# Antibody substitutions at the surface of a ThsB TIR-like domain

The target, a bacterial Thoeris protein ThsB containing a TIR-like domain: MGAHLASLLDDLGGDMAKTRMFISFDYDHDDALKTLLVGQAKNPDSPFELADWSIKEHIDGDWKAKARTRIRAVDVVCVICGGQTDTAAGVSAELEIAKEEGKPHFLLNGYSGKEGKKPKAATAVDKVYEWTWENLKQLVGGAR

The starting antibody Fv: VH: QITLKESGPTLVKPTQTLTLTCTVSGFSLTSYRVHWIRQPPGKALEWLGVIYRDGITDYNAAFMSRLTITKDNSKNQVVLTMNNMDPVDTATYYCARHNSDISSFDYWGQGTLVTVSS VL: DIQMTQSPSSLSASVGDRVTITCKASQDIYFGLAWYQQKPGKAPKLLIYDTSSRFTGVPDRFSGSGYGTDFTFTISSLQPEDIATYFCQQAVLDTRTFGQGTKLEIK

Folding the sequences together gives this model.
């Protein structure tokens, strides 16, 4: 066990399997922020890949089941907090589902110089982190 | 078939208010946001503003004091109102559908030329 | 605001030629760039989004590449119907800004 544990942990954290991320965002107001995060994921040094994102369509009855299926399939949920996120019911439900499913999740502040609004399902323990490349890498790795 | 069509006056006198209507078909204004863009003759495109699905608006700062965008979801209409028109506002005015999956304007109206002169 | 600068302003090429147009952003836009084609008297049409993705129905001869601030649009084999003005657009801020355009003519 000794000398190779660090190497084994390195291999598990390297290119073997990138963390699969679901992006929860206000589809109507904040899609440009999703585009920025997608761009960061395409960085060769990115420890994460984009697996899925918020459902764009209003889907009666089945919406929550579809969101749950998508969230189950990823390793982490990133919530982008913009100017209207507190009234974005879809984002709030996606965060609620992530909590119910025991999925790691974190909240990013979407706009520099402004405090992004938390979705209604967020509690005091859901901190809104500054969106920097270093913070993003640490949050993906499990730092909270 | 997804279409957008601009309609309204083609000639406006200086100081008057321009009202243009974008009538959409093949999609719902509850599912897509719509932008207004203009193009002065021989010049680059200028973004004017957007109306979101929930009715919130955002405007180009250069025009915000004289722009209003509204919509009626049931009539499939998005309305641009621009006060205090000036000859420099002569342009072709377009409405365009925003596709949030690709963050781009995937369908545009044909445009309507508005001339501002005495 | 993010400024978008295109080069060249105009160019002439023959049918079958490879055509290259560049676009430079005043700040990092990652992959958030679109290319539009506008024929005389017509509305723009979306060709490329997210730097390199072709919109539905766009022929394979149209392509895009780049990252960050420097972007390239290419027509691999120019066709007569490609006479148009081509615009880049940054798609990372809702206050959209466009390049000034590149007028493409056929010799």
């Amino acid at each position: 066990m000794g000398a190779h544990l660090a190497s084994l942990l390195d291999d598990l954290g390297g290119d073997m399997a990138k963390t699969r991320m679901f992006i929860s965002f206000d589809y109507d107001h904040d899609d440009a922020l999703k585009t920025l995060l997608v761009g960061q994921a395409k960085n060769p040094d990115s420890p994460f890949e984009l697996a899925d994102w918020s459902i764009k369509e209003h889907i009666d009855g089945d919406w929550k089941a579809k969101a749950r299926t998508r969230i189950r399939a990823v390793d982490v949920v990133c919530v982008i907090c913009g100017g209207q996120t507190d009234t974005a019911a879809g984002v709030s439900a996606e965060l609620e589902i992530a909590k119910e499913e025991g999925k790691p999740h974190f909240l990013l502040n979407g706009y520099s110089g402004k405090e992004g609004k938390k979705p209604k399902a967020a509690t005091a323990v859901d901190k809104v982190y500054e969106w920097t490349w270093e913070n993003l890498k640490q949050l993906v790795g499990g730092a909270r | 078939q997804i279409t957008l069509k601009e309609s309204g006056p083609t000639l406006v006198k200086p100081t008057q208010t321009l009202t243009l209507t974008c009538t959409v078909s093949g999609f719902s204004l509850t599912s897509y946001r719509v932008h207004w863009i203009r193009q002065p003759p021989g010049k680059a495109l200028e973004w004017l503003g957007v109306i979101y699905r929930d009715g919130i608006t955002d405007y180009n700062a250069a025009f915000m004091s004289r722009l209003t965008i509204t919509k009626d979801n049931s009539k499939n209409q998005v309305v641009l109102t621009m006060n205090n028109m000036d000859p420099v506002d002569t342009a072709t005015y377009y409405c365009a559908r925003h596709n949030s999956d690709i963050s781009s304007f995937d369908y545009w109206g044909q445009g309507t030329l508005v001339t501002v002169s005495s | 605001d993010i400024q978008m600068t295109q080069s060249p302003s105009s160019l002439s090429a023959s049918v079958g030629d490879r055509v290259t147009i560049t676009c430079k952003a005043s700040q990092d836009i990652y992959f958030g760039l679109a290319w539009y084609q506008q024929k005389p008297g017509k509305a723009p049409k979306l060709l490329i989004y997210d730097t390199s993705s072709r919109f539905t129905g766009v022929p394979d001869r149209f392509s895009g590449s780049g990252y960050g601030t420097d972007f390239t649009f290419t027509i691999s084999s120019l066709q007569p119907e490609d006479i148009a003005t081509y615009f880049c657009q940054q798609a990372v801020l809702d206050t959209r800004t466009f390049g000034q355009g590149t007028k493409l003519e056929i010799k």

The site had two parts. On one side, target loop residues Tyr27, Asp28 and His29 led into a helix bearing Asp31, forming an acidic, partly aromatic patch that faced mainly the heavy chain. On the other, the helical surface around Thr35, Leu36, Gly39, Gln40 and Lys42 faced the light chain.

All structures and outcomes here were computed, so each verdict describes the quality of a predicted interface that no experiment has checked. Antibody residues carry H: for the heavy chain or L: for the light chain and are numbered sequentially along each. Residues without a prefix belong to the target. Each round was compared with the parent sequence, meaning the best design up to that point.

## Round 1: H:Y52V

The substitution H:Y52V, in CDR-H2, was inferior by the score. H:Tyr52 had rested against target Asp28 and His29, and with valine the antibody could not be placed reliably. A short, branched side chain probably could not cover the loop as the ring had.

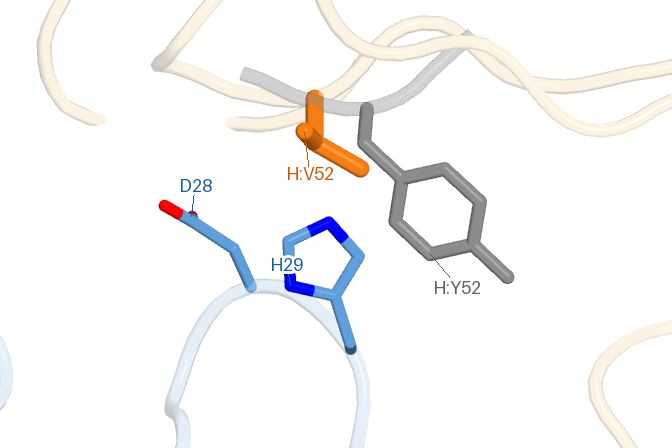
H:Y52V beside target Asp28 and His29, with the old side chain in gray, the new one in orange and target residues in blue. In every panel, a dashed line is a polar contact in that particular model; a bond that most other predictions lack is treated as absent in the text.

## Round 2: H:D101S

In CDR-H3, H:D101S was computed to be unfavorable. H:Asp101 had lain against target Tyr27 and hydrogen-bonded to it, while its backbone bonded to Tyr27 and Lys34. The serine variant gave no dependable model of the complex, so we can only infer that the longer carboxylate side chain suited Tyr27 better.

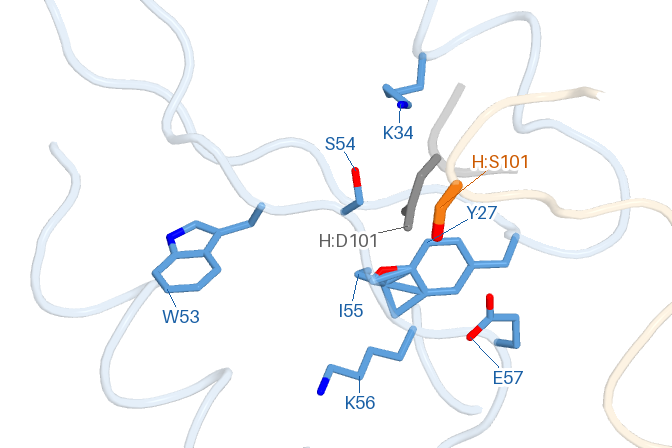
H:D101S with target Tyr27, Lys34 and the stretch from Trp53 to Glu57.

## Round 3: L:L93S

L:L93S, in CDR-L3, was superior by the score and entered the parent sequence. The leucine had made no consistent target contact, and the serine only grazed Ala32. Elsewhere, L:Tyr30 gained contact with Gly39. A smaller, polar residue may have let the light chain settle against the helix, although the direct contacts explained little.

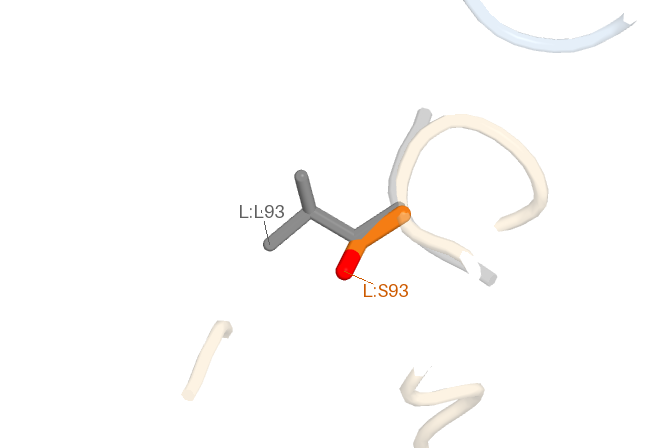
L:L93S, with no target residue near enough to be drawn.

## Round 4: H:S100H + L:F31N

The pair H:S100H + L:F31N was computed to be unfavorable. Histidine in CDR-H3 gave up the serine's hydrogen bond to the Tyr27 backbone and bonded to Asp28 instead. In CDR-L1, L:Phe31 had covered Thr35, Val38, Gly39 and Lys42, whereas asparagine reached only Gly39.

H:Arg33 and H:Asp101 also lost packing against the target loop, though the latter gained a backbone bond to Lys34. Either substitution could have been responsible for the decline.

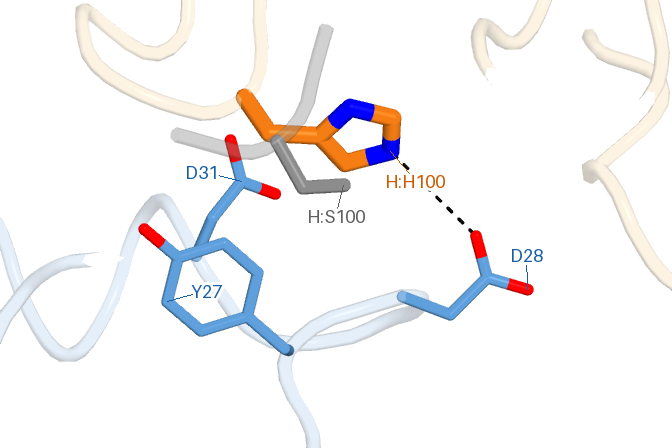
H:S100H with target Tyr27, Asp28 and Asp31.

## Round 5: H:Y32R + H:D54S

H:Y32R + H:D54S was far inferior by the score. In this parent sequence, H:Tyr32 of CDR-H1 had no stable partner, and arginine put a positive charge near target Lys56. In CDR-H2, serine kept the hydrogen bond to His29 while removing a negative charge beside Asp28.

L:Tyr30 gained a hydrogen bond to Gln40, but H:Arg33 lost its salt bridge to Asp28, and packing at Tyr27 and Leu36 thinned. Repulsion from Lys56 was a plausible cause, though it was not tested alone.

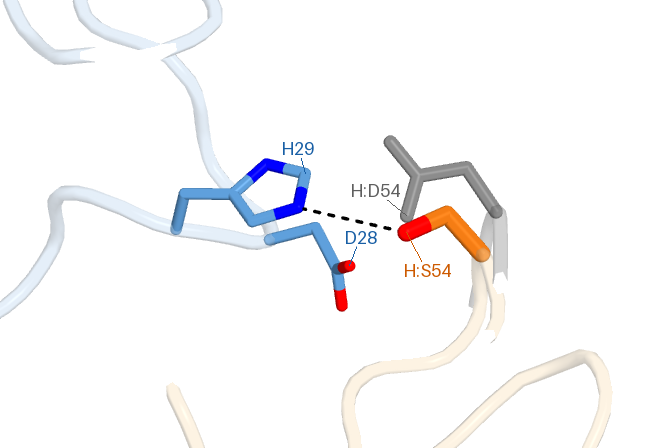
H:D54S with target Asp28 and His29.

## Round 6: H:D54E + L:F31T

H:D54E + L:F31T was computed to be favorable, and both substitutions were carried forward. Glutamate, one methylene longer than aspartate, kept the hydrogen bond to His29, added packing against it and no longer held its charge close to Asp28. L:Thr31 covered less of the helix than phenylalanine but still met Gly39 and Lys42.

Around them, L:Asp50 formed a salt bridge with Lys42, and H:Ser103 settled against Asp31. Target Asp28 lost its packing with H:Tyr52 and H:Arg33, along with its salt bridge to that arginine. Reduced repulsion and the new ion pair may have outweighed those losses, but the credit belonged to the two substitutions jointly.

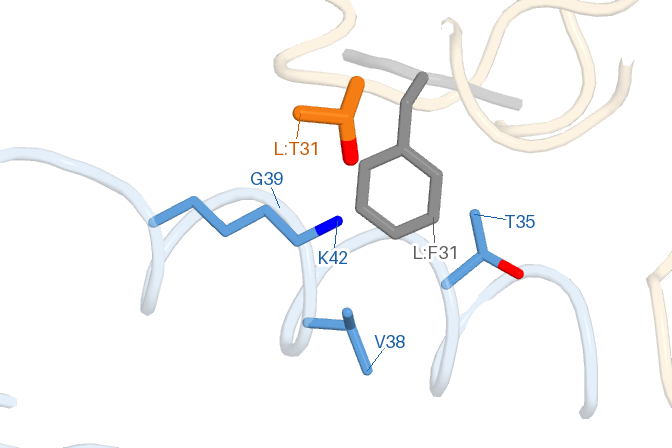
L:F31T with target Thr35, Val38, Gly39 and Lys42.

## Round 7: H:H98L + H:S100N

Two CDR-H3 substitutions, H:H98L + H:S100N, were together superior by the score and joined the parent sequence. Leucine gave up the histidine's hydrogen bond to Asp31 and scarcely reached that residue. H:Ser100 had by then only leaned on Tyr27. Asparagine kept that contact and hydrogen-bonded to the backbone of both Tyr27 and Asp28, a role that suits an amide well.

Meanwhile, L:Arg96 gained a salt bridge to Asp31, perhaps because the histidine had made way. H:Arg33 and H:Asp101 each lost a hydrogen bond to Tyr27, so the gain came with an exchange of polar partners and could not be assigned to either substitution.

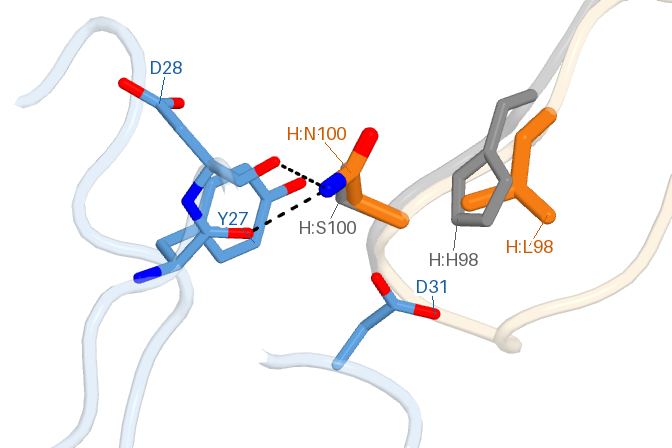
H:H98L + H:S100N with target Tyr27, Asp28 and Asp31.

## Round 8: H:N100H + L:A91V

By the score, H:N100H + L:A91V was inferior. Histidine lay against Tyr27 and Asp28 without the asparagine's bonds to their backbone. In CDR-L3, valine merely brushed Ala32 and Thr35, as alanine had. As in round 4, histidine at H:100 failed to bond to the target backbone, which suggested a poor fit, although it had a companion substitution both times.

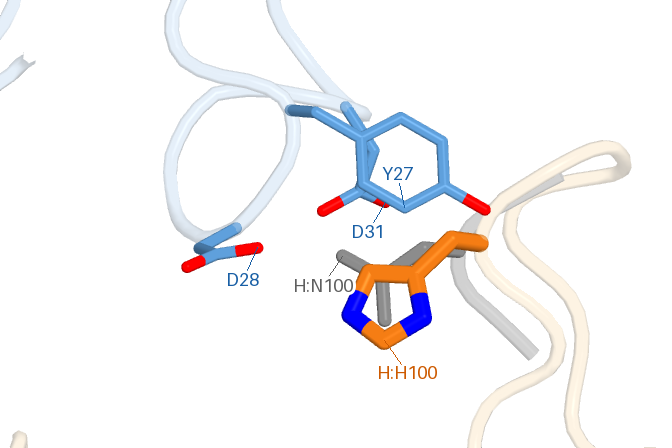
H:N100H with target Tyr27, Asp28 and Asp31.

## Round 9: H:S103G + L:Y30F

H:S103G + L:Y30F was computed to be unfavorable. Notice that each substitution removed a hydroxyl. In CDR-H3, glycine lost the serine's hydrogen bond to Asp31 and most of its contact. In CDR-L1, phenylalanine still covered Leu36, Gly39 and Gln40 but could not hydrogen-bond to Gln40. At least one of these polar contacts probably mattered.

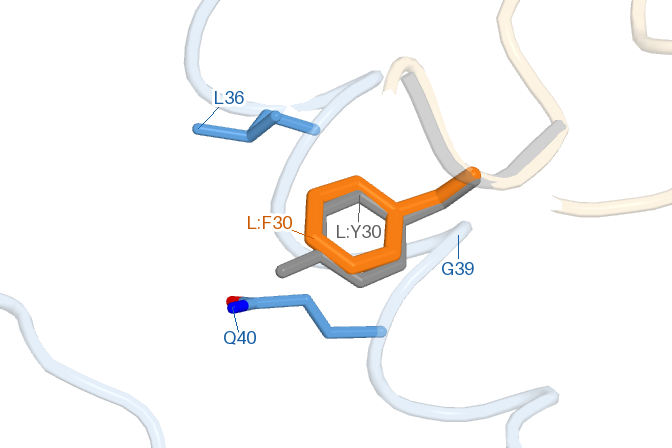
L:Y30F with target Leu36, Gly39 and Gln40.

## Round 10: H:R53H + L:R96W

Replacing two arginines, H:R53H + L:R96W, was computed to be strongly unfavorable. Histidine in CDR-H2 stayed against Asp28, but a hydrogen bond took the place of the salt bridge. Tryptophan in CDR-L3 hardly met Asp31, with which L:Arg96 had formed an ion pair. Both target aspartates thus lost a positive partner, a likely reason for so large a drop.

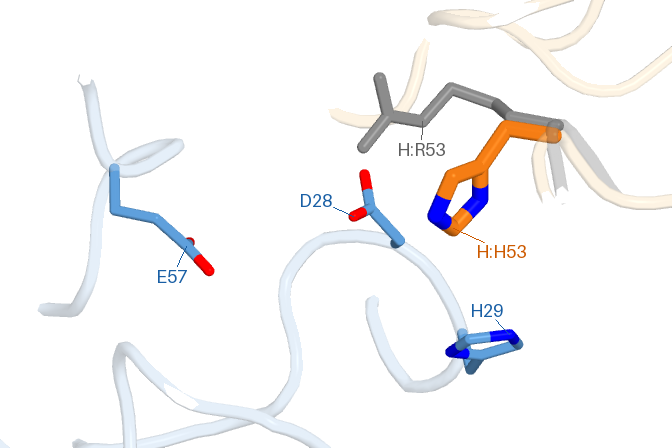
H:R53H with target Asp28, His29 and Glu57.

## Round 11: H:Y52H + L:R96L

H:Y52H + L:R96L came out far inferior by the score. The parent sequence had set H:Tyr52 against His29 and paired L:Arg96 with Asp31, while the variant's placement was too uncertain for its contacts to be read. Leucine cannot form a salt bridge, and histidine offers a smaller ring, so both may have contributed.

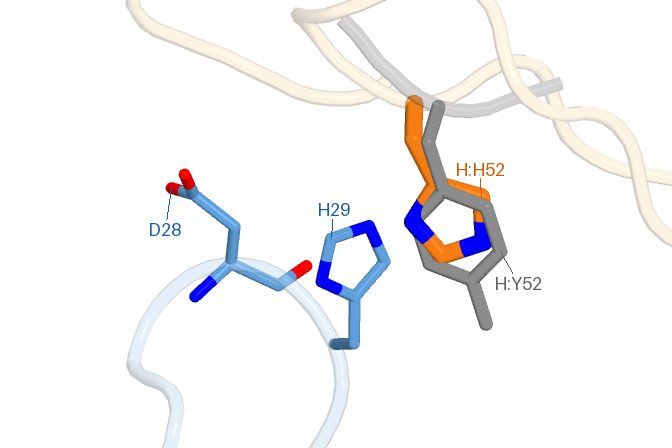
H:Y52H with target Asp28 and His29.

## Round 12: H:R53K + H:E54Q

The neighboring CDR-H2 substitutions H:R53K + H:E54Q were computed to be unfavorable. Lysine preserved both the packing and the salt bridge with Asp28. Glutamine lost the glutamate's hydrogen bond to His29 and only skimmed the loop. That lost bond was the visible difference, but lysine might also have been an imperfect stand-in for arginine's broad guanidinium group.

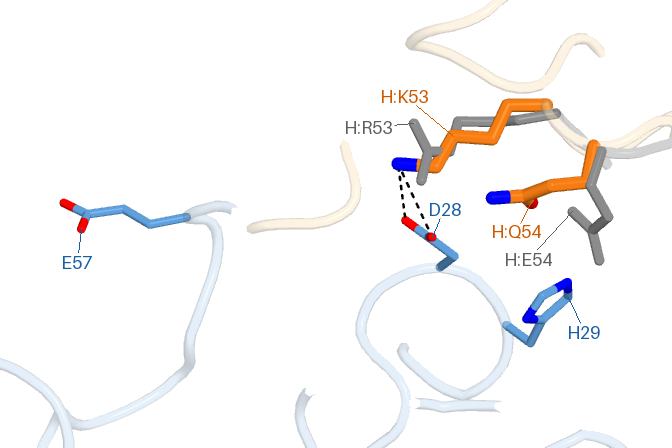
H:R53K + H:E54Q with target Asp28, His29 and Glu57.

## Round 13: H:S103D

On its own, H:S103D was far inferior by the score. The serine hydroxyl had hydrogen-bonded to Asp31, and aspartate instead pressed a second negative charge against it. A new hydrogen bond to Thr35 evidently did not make up for the likely repulsion between the carboxylates.

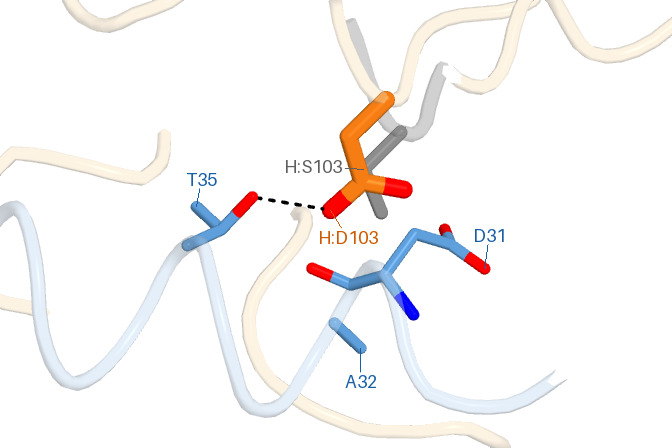
H:S103D with target Asp31, Ala32 and Thr35.

## Round 14: L:Y30K

L:Y30K was computed to be highly unfavorable. Lysine still lay along Leu36, Gly39 and Gln40, but like phenylalanine it lacked the hydrogen bond to Gln40. The effect also spread: L:Thr31 and the framework residue L:Tyr67 lost their packing against Lys42, and L:Tyr67 lost its bond to the Asn43 backbone. A rigid ring tipped with a hydroxyl may have helped seat this whole edge of the light chain.

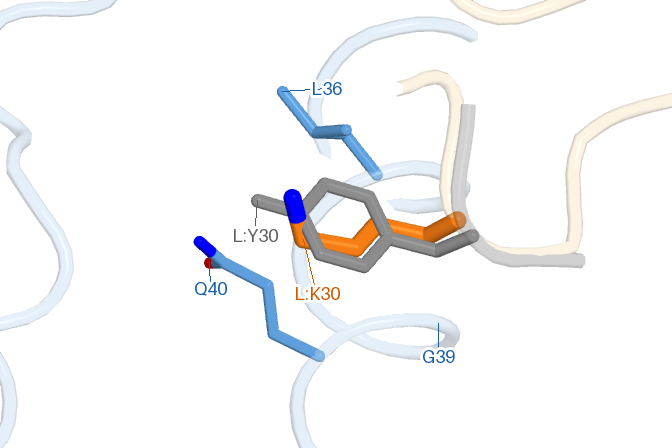
L:Y30K with target Leu36, Gly39 and Gln40.

## Round 15: H:Y52R

H:Y52R was inferior to the parent sequence by the score. Arginine kept the tyrosine's contact with His29 and even added a hydrogen bond to the Asp28 backbone, so the contacts did not explain the result. Taken with the valine and histidine variants, it suggested a preference for tyrosine's large, flat ring.

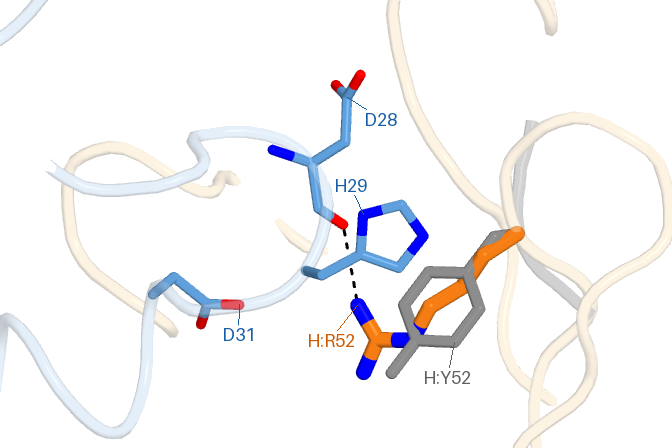
H:Y52R with target Asp28, His29 and Asp31.

## Round 16: H:L98I

H:L98I was computed to be about neutral, and leucine was retained. Both isomers made only glancing contact with Asp31, which may explain why moving the branch point mattered so little.

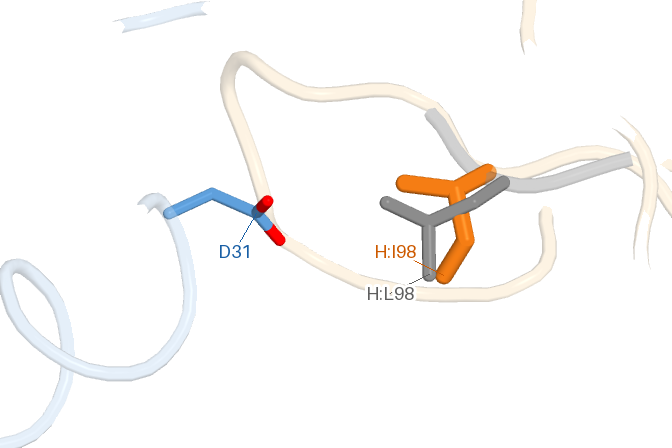
H:L98I with target Asp31.

## The resulting antibody

The best design overall was the one from round 7: VH: QITLKESGPTLVKPTQTLTLTCTVSGFSLTSYRVHWIRQPPGKALEWLGVIYREGITDYNAAFMSRLTITKDNSKNQVVLTMNNMDPVDTATYYCARLNNDISSFDYWGQGTLVTVSS VL: DIQMTQSPSSLSASVGDRVTITCKASQDIYTGLAWYQQKPGKAPKLLIYDTSSRFTGVPDRFSGSGYGTDFTFTISSLQPEDIATYFCQQAVSDTRTFGQGTKLEIK

It carried H:D54E + H:H98L + H:S100N + L:F31T + L:L93S. It was far superior to the starting antibody by the score, and its interface was predicted with confidence.

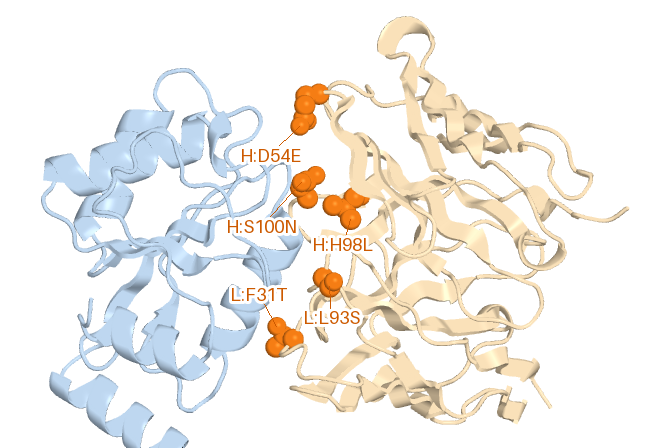
The whole final complex, with the target in pale blue, the antibody in pale orange and side chains that differ from the start as orange spheres.

## What this target wanted from a binder

At the acidic patch, the predictions favored well-placed arginines: H:Arg53 for Asp28, and H:Arg33 and L:Arg96 for Asp31, supported by the small hydroxyl side chain of H:Ser103. Along the target loop, they favored an amide at H:100 to bond with the backbone, aspartate at H:101 for Tyr27, and tyrosine at H:52 with glutamate at H:54 for His29.

Along the helix, they favored tyrosine at L:30, with its ring over Leu36 and Gly39 and a hydrogen bond to Gln40. In the best model, L:Thr31, L:Asp50 and L:Tyr67 surrounded Lys42, and L:Val92 met Leu36. Serine was preferred to leucine at L:93, while H:98 accepted leucine or isoleucine.

The predictions disfavored like charges at close range, most clearly beside Asp31, and the replacement of H:Tyr52 or L:Tyr30. Variants that removed arginines from the acidic patch or put histidine at H:100 also fared poorly, although, as with every paired substitution here, the share of each position remained uncertain.